Side-chain variants of a minibinder against EvgA

The response regulatory domain of EvgA, a DNA-binding transcriptional activator from Escherichia coli O6:H1, presents a mixed chemical surface. At this largely helical site, alanine, leucine, isoleucine and methionine lie among charged and polar side chains, so a binder has to cover nonpolar surface while accommodating groups that are costly to strip of water. The binder here has 79 residues and meets the site with two helices.

Target sequence: NAIIIDDHPLAIAAIRNLLIKNDIEILAELTEGGSAVQRVETLKPDIVIIDVDIPGVNGIQVLETLRKRQYSGIIIIVSAKNDHFYGKHCADAGANGFVSKKEGMNNIIAAIEAAK

Starting binder sequence: SSRAERMRVFLNALRAAGRRILRRAEREGVGADLETIDDLRFLRQQFEEVDAPQVPEIIRILDRLLEIYEAAEAAAEAQ

A model of the two together, with the target as the first chain:
């Protein structure tokens, strides 16, 4: 099961479609970073999908906090940007995958499968 | 099944939301927004292989929104 953290309605819709198609249950869809860590700890998803550009605490900060608090699930970072620096930083911070929205819809599912 | 029902509910909601978003964009116009263009393209790509009765209209809405946003981006670049 999964939590989606993204403030862009169209991105949420796209990610939801991918998860439904792959029989992944969605526990919650969050539109800001401030409650994200608490919601993940309460709901205990297997997968968290986090957009970098969310209001409040940004997606990389959420990733760093979750790993510091020893969340052991799969974390996939999604970004509209095609910046290799973000990919390496996210991996160093403990993300299981970094996906550019420009690379196509299967990349999110592929990243989840690779992290299993 | 549960999967098919979740997909049906999602597609109905997306079509309804898409209609509202398109009506507003046509009425009020939009600003240049590359992130929205990328999100629309991403979402549109997902429906290329989906066989459901809502999909033809969803694709038409997404294509029209892309046309509107791409026109706004082109206008901003020309200035």
């Amino acid at each position: 099961n999964a939590i989606i953290i993204d403030d862009h309605p169209l991105a949420i819709a796209a990610i939801r479609n991918l998860l439904i198609k792959n029989d992944i249950e969605i526990l919650a869809e969050l539109t800001e970073g401030g409650s994200a860590v608490q919601r993940v700890e309460t709901l205990k998803p297997d997968i968290v999908i986090i957009d970098v550009d969310i209001p409040g605490v940004n997606g990389i900060q959420v990733l760093e906090t979750l790993r510091k608090r020893q969340y052991s699930g799969i974390i996939i970072i999604v970004s509209a940007k095609n910046d290799h620096f973000y990919g390496k930083h996210c991996a160093d911070a403990g993300a299981n995958g970094f996906v550019s929205k420009k690379e196509g819809m299967n990349n999110i599912i592929a990243a989840i499968e690779a992290a299993k | 099944s549960s999967r098919a029902e979740r997909m049906r509910v999602f597609l109905n909601a997306l079509r309804a939301a898409g209609r509202r978003i398109l009506r507003r964009a046509e009425r009020e116009g939009v600003g240049a927004d590359l992130e929205t263009i990328d999100d629309l393209r991403f979402l549109r790509q997902q429906f290329e292989e989906v066989d459901a009765p809502q999909v033809p209209e969803i694709i038409r809405i997404l294509d029209r929104l892309l046309e509107i946003y791409e026109a706004a981006e082109a206008a901003a670049e020309a200035q």

All structures and binding effects here are computed, and none is measured. Each mutant is built on, and compared with, the working design, meaning the best binder so far.

1. A13E changes a binder alanine in helix 1 that has no consistent contact with the target. For this mutation, predicted binding is about steady, and it is not kept. Glu13 forms a salt bridge with target Arg16, but the cost of desolvating the charges may cancel their attraction.

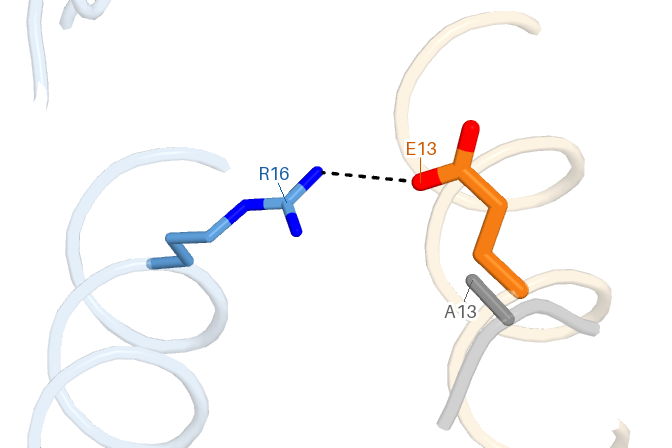
A13E near target Arg16, with the old side chain gray, the new one orange and target residues blue. Only one of the repeated predictions is pictured each time, with dashes for its possible hydrogen bonds; the text counts only contacts that most of the models share.

2. D38V and F47I alter helix 2, where Asp38 rests against target Lys102 and Phe47 against target Asn17. The pair makes for a worse predicted binder and is dropped. The mutant cannot be placed reliably on the target, so contacts offer no explanation, and neither mutation can be singled out.

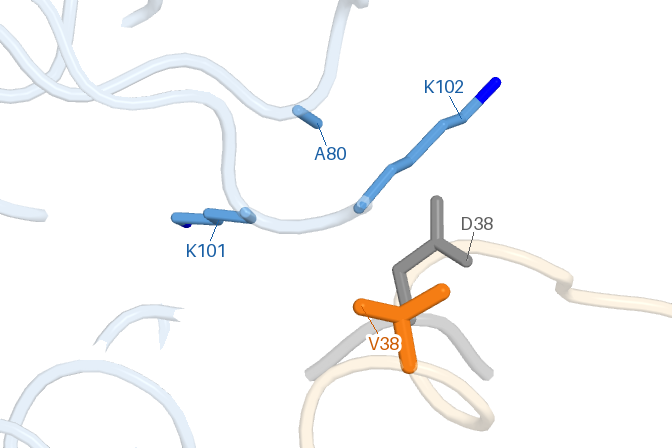
D38V with target Ala80, Lys101 and Lys102.

3. L43F and Q46F put two aromatic rings on helix 2. Leu43 touches target Ala13 and Ala14, while Gln46 touches target Ala14, Leu18 and Met105 and hydrogen-bonds to Asn17 and the Ala14 backbone. Introducing both decreases predicted affinity, and the working design stands. The binding geometry is uncertain, though crowding and the loss of glutamine's hydrogen bonds are plausible causes.

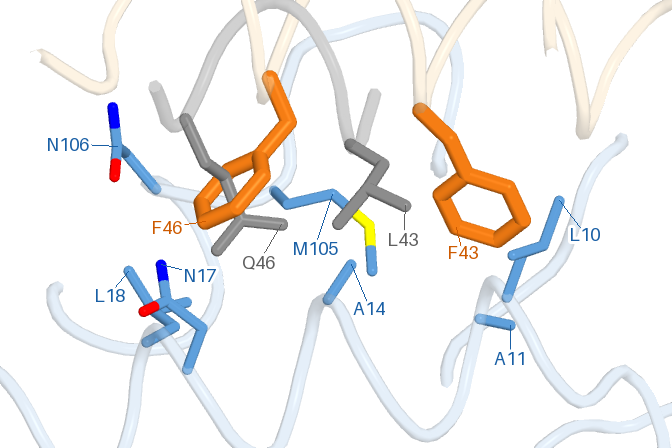
L43F and Q46F with target Ala14, Asn17, Leu18, Met105 and neighbors.

4. R6I replaces a helix 1 arginine that forms a salt bridge with target Asp23. The resulting binder is predicted to be looser than the working design and is set aside. No dependable complex emerges, but isoleucine cannot pair with a carboxylate, which probably accounts for the loss.

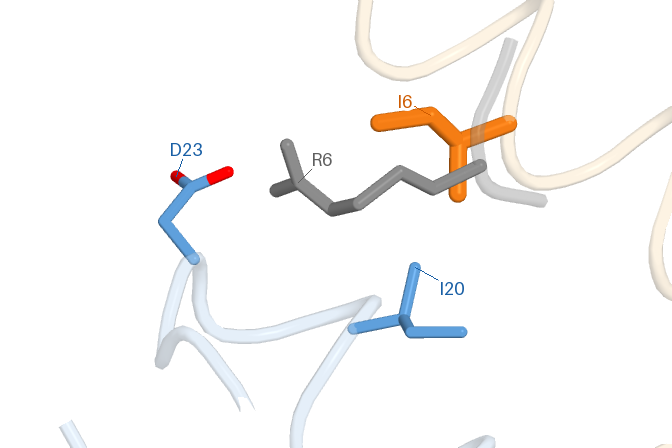
R6I with target Ile20 and Asp23.

5. F47M exchanges the helix 2 ring lying against target Asn17 for a flexible thioether chain. It is predicted to benefit binding, and this mutant becomes the working design. Met47 only grazes Asn17, and binder Arg3 and Gln46 lose some interactions, so contacts do not explain the gain. Methionine may simply be easier to accommodate beside a polar amide.

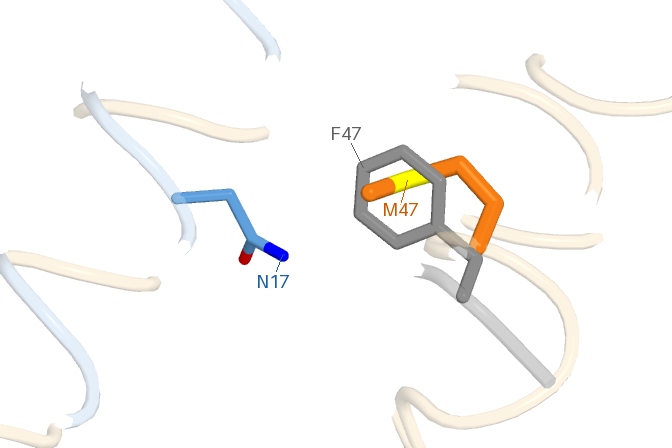
F47M with target Asn17.

6. L40Y enlarges a helix 2 leucine that touches target Leu10. By the model's reckoning, the mutant is a weaker binder than the working design, so Leu40 stays. Its placement is unresolved; a bulky phenol may fit poorly where two leucines met.

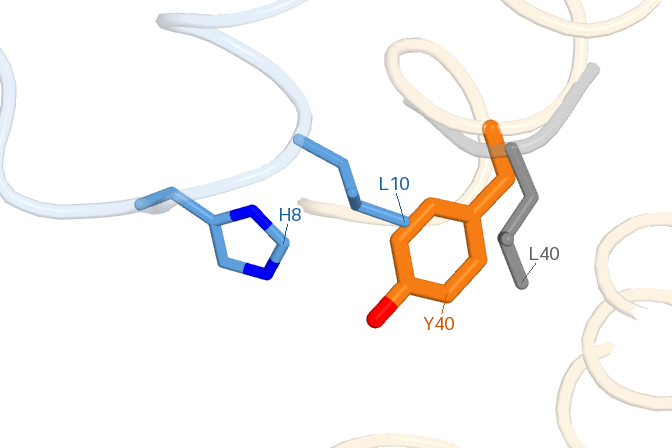
L40Y with target His8 and Leu10.

7. D38W and F42D trade charge and aromatic bulk along helix 2. Asp38 now just brushes target Ala80 and Lys102, and Phe42 covers target Ala14, Gly104 and Met105. For this pair, predicted binding is higher, and both mutations are carried forward. Trp38 lies against Ala80 and Lys102, while Asp42 still touches Gly104 and Met105 and hydrogen-bonds to the Met105 backbone. The broader ring, the hydrogen bond or both could be responsible.

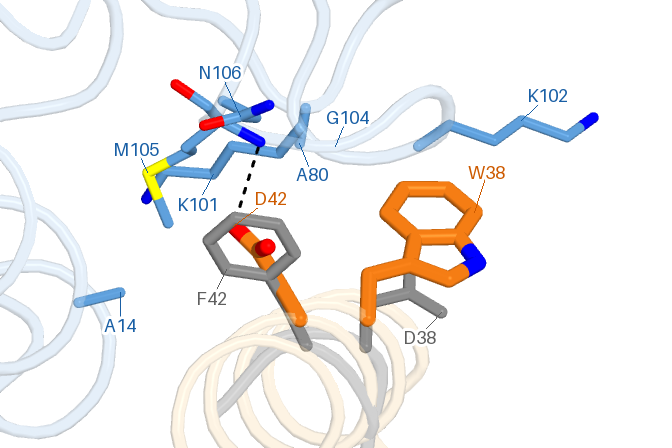
D38W and F42D with target Ala14, Ala80, Lys102, Gly104, Met105 and neighbors.

8. D39L replaces a helix 2 aspartate that currently touches target Leu10 and Ala11. Against the target, it makes for a far better predicted binder and joins the working design. Leu39 keeps those contacts and reaches target His8, Lys101 and Met105, while binder Arg3 regains a hydrogen bond to the backbone of target Lys21. Leucine probably fills a largely nonpolar patch where a carboxylate is expensive to bury.

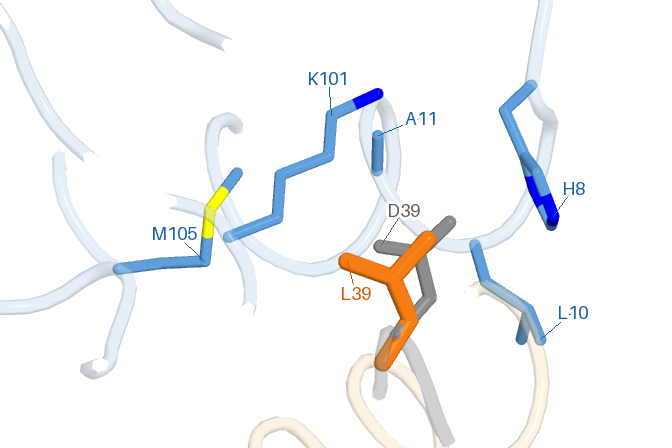
D39L with target His8, Leu10, Ala11, Lys101 and Met105.

9. R6M removes the arginine paired with target Asp23, and L39K puts a charge where leucine meets the patch around target Leu10 and Met105. Introducing them sharply decreases predicted affinity, and neither is kept. There is no trustworthy bound structure. A lost salt bridge and a lysine buried near target Lys101 could both contribute.

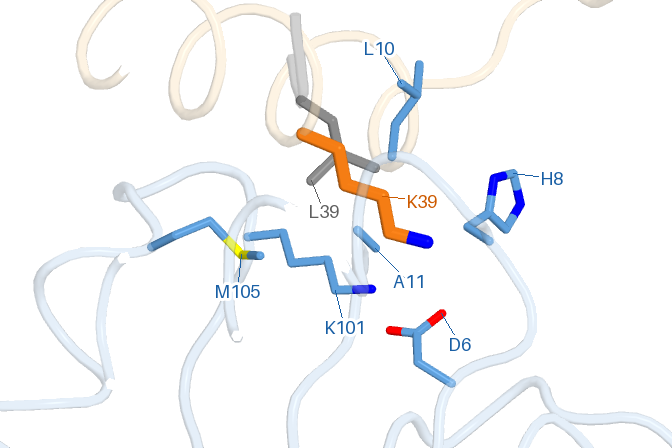
L39K with target Asp6, His8, Leu10, Ala11, Lys101 and Met105.

10. D42T changes the aspartate that touches target Met105 and hydrogen-bonds to its backbone. The mutant is modelled as about as tight a binder as the working design, which keeps Asp42. Thr42 lacks the hydrogen bond and only skims target Ala14, Lys101, Gly104 and Met105. The bond appears dispensable, although added contacts, such as binder Trp38 with Lys101, may compensate.

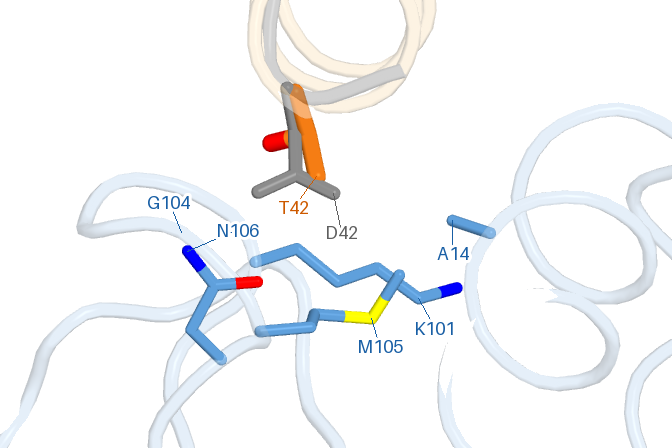
D42T with target Ala14, Lys101, Gly104, Met105 and Asn106.

11. L39I shifts the branch point of the side chain touching target His8, Leu10, Ala11, Lys101 and Met105. It is expected to be roughly neutral for binding, and Leu39 remains. Ile39 reaches the same residues, suggesting that nonpolar bulk matters more here than exact shape.

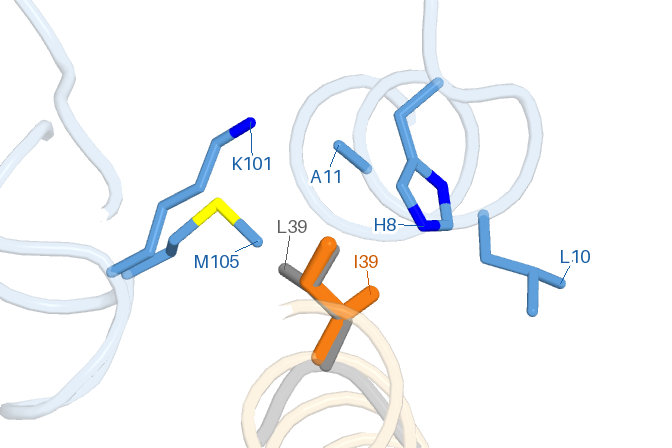
L39I with target His8, Leu10, Ala11, Lys101 and Met105.

12. W38Q substitutes an amide for the indole resting on target Ala80 and Lys102. By the model's reckoning, this is a weaker binder, and Trp38 is retained. Gln38 keeps Lys102 but misses Ala80, and binder Leu39 loses touch with target Lys101. This single mutation suggests that tryptophan contributes in its own right, probably by spanning the alanine and the lysine's hydrocarbon stem.

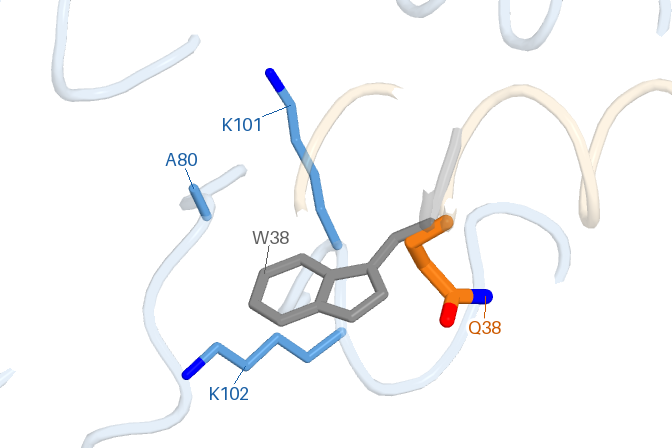
W38Q with target Ala80, Lys101 and Lys102.

13. M7L changes a helix 1 methionine lying against target Ile20. For this mutation, computed binding is essentially steady, and Met7 stays. Leu7 makes only glancing contact with target Asn17 and Ile20, so close packing at this position seems to matter little.

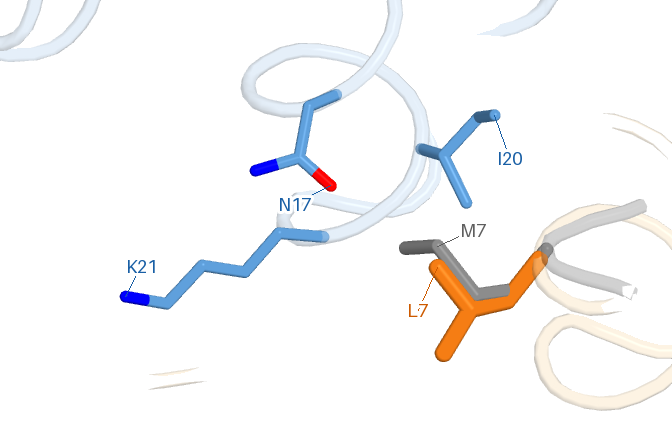
M7L with target Asn17, Ile20 and Lys21.

14. R3K and D42V involve both helices. Arg3 touches target Ile20, hydrogen-bonds to the Lys21 backbone and pairs with Asp23, while Asp42 bonds to the backbone of target Met105. The mutations make for a predicted binder of about unchanged strength and are not adopted. Lys3 keeps the hydrogen bond without the salt bridge, and Val42 touches Met105 without bonding to it. The losses may be minor, or offset by a new hydrogen bond from binder Gln46 to target Asn106.

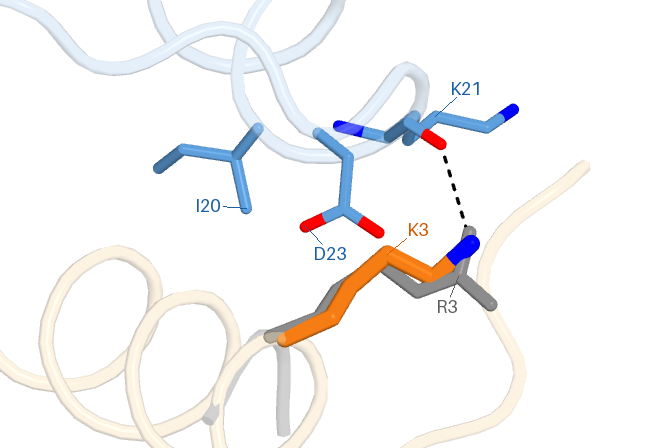
R3K with target Ile20, Lys21 and Asp23.

15. F10I and M47V install smaller, beta-branched side chains. Phe10, in helix 1, spreads over target Ala13, Arg16, Asn17 and Ile20, and Met47 rests on target Asn17. Introducing the pair decreases predicted affinity, so both are discarded. Ile10 no longer reaches target Ala13, and Val47 has no persistent partner. Reduced coverage is a likely cause, but each mutation's share is unknown.

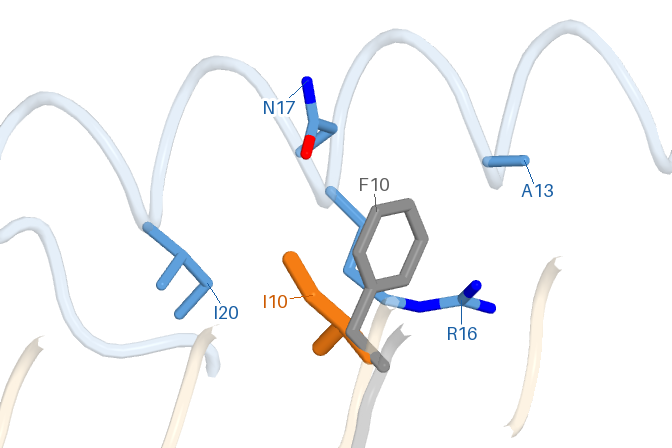
F10I with target Ala13, Arg16, Asn17 and Ile20.

16. L39I and D42V together replace the leucine in the patch around target Leu10 and the aspartate bonded to target Met105. The result is predicted to bind about as tightly as the working design, which stands. Ile39 now touches only target His8, Leu10 and Ala11, while Val42 touches Met105. New contacts from binder Ile21 and Leu43 to target Leu10 may make up the difference.

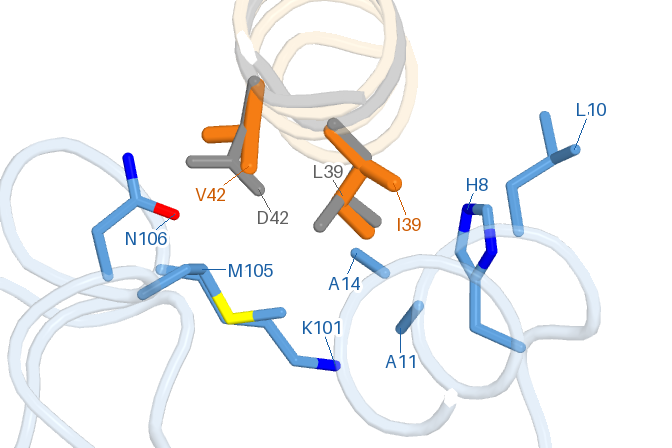
L39I and D42V with target His8, Leu10, Ala11, Lys101, Met105 and neighbors.

The best design overall is mutant 8, which carries D38W, D39L, F42D and F47M and is predicted to bind far better than the start.

Final binder sequence: SSRAERMRVFLNALRAAGRRILRRAEREGVGADLETIWLLRDLRQQMEEVDAPQVPEIIRILDRLLEIYEAAEAAAEAQ

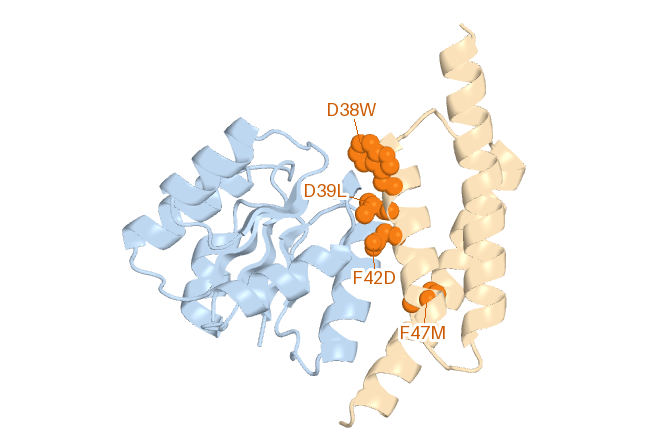
The final complex, with the target pale blue, the binder pale orange and side chains that differ from the start as orange spheres.

On helix 2, the predictions favor leucine or isoleucine at position 39, facing target Leu10 and Ala11, and tryptophan at 38, across target Ala80 and Lys102. They prefer methionine to phenylalanine at 47, and accept aspartate, threonine or, in the pairs tried, valine at 42. Binder Leu40 is best kept, as are Leu43 and the hydrogen-bonding Gln46, though those two are tested only together.

On helix 1, the predictions favor Arg6 opposite target Asp23 and, less certainly, a broad ring at 10, while positions 3, 7 and 13 tolerate the changes tried. They argue against charge at 39, tyrosine at 40, paired rings at 43 and 46, and shrinking 10 and 47 together.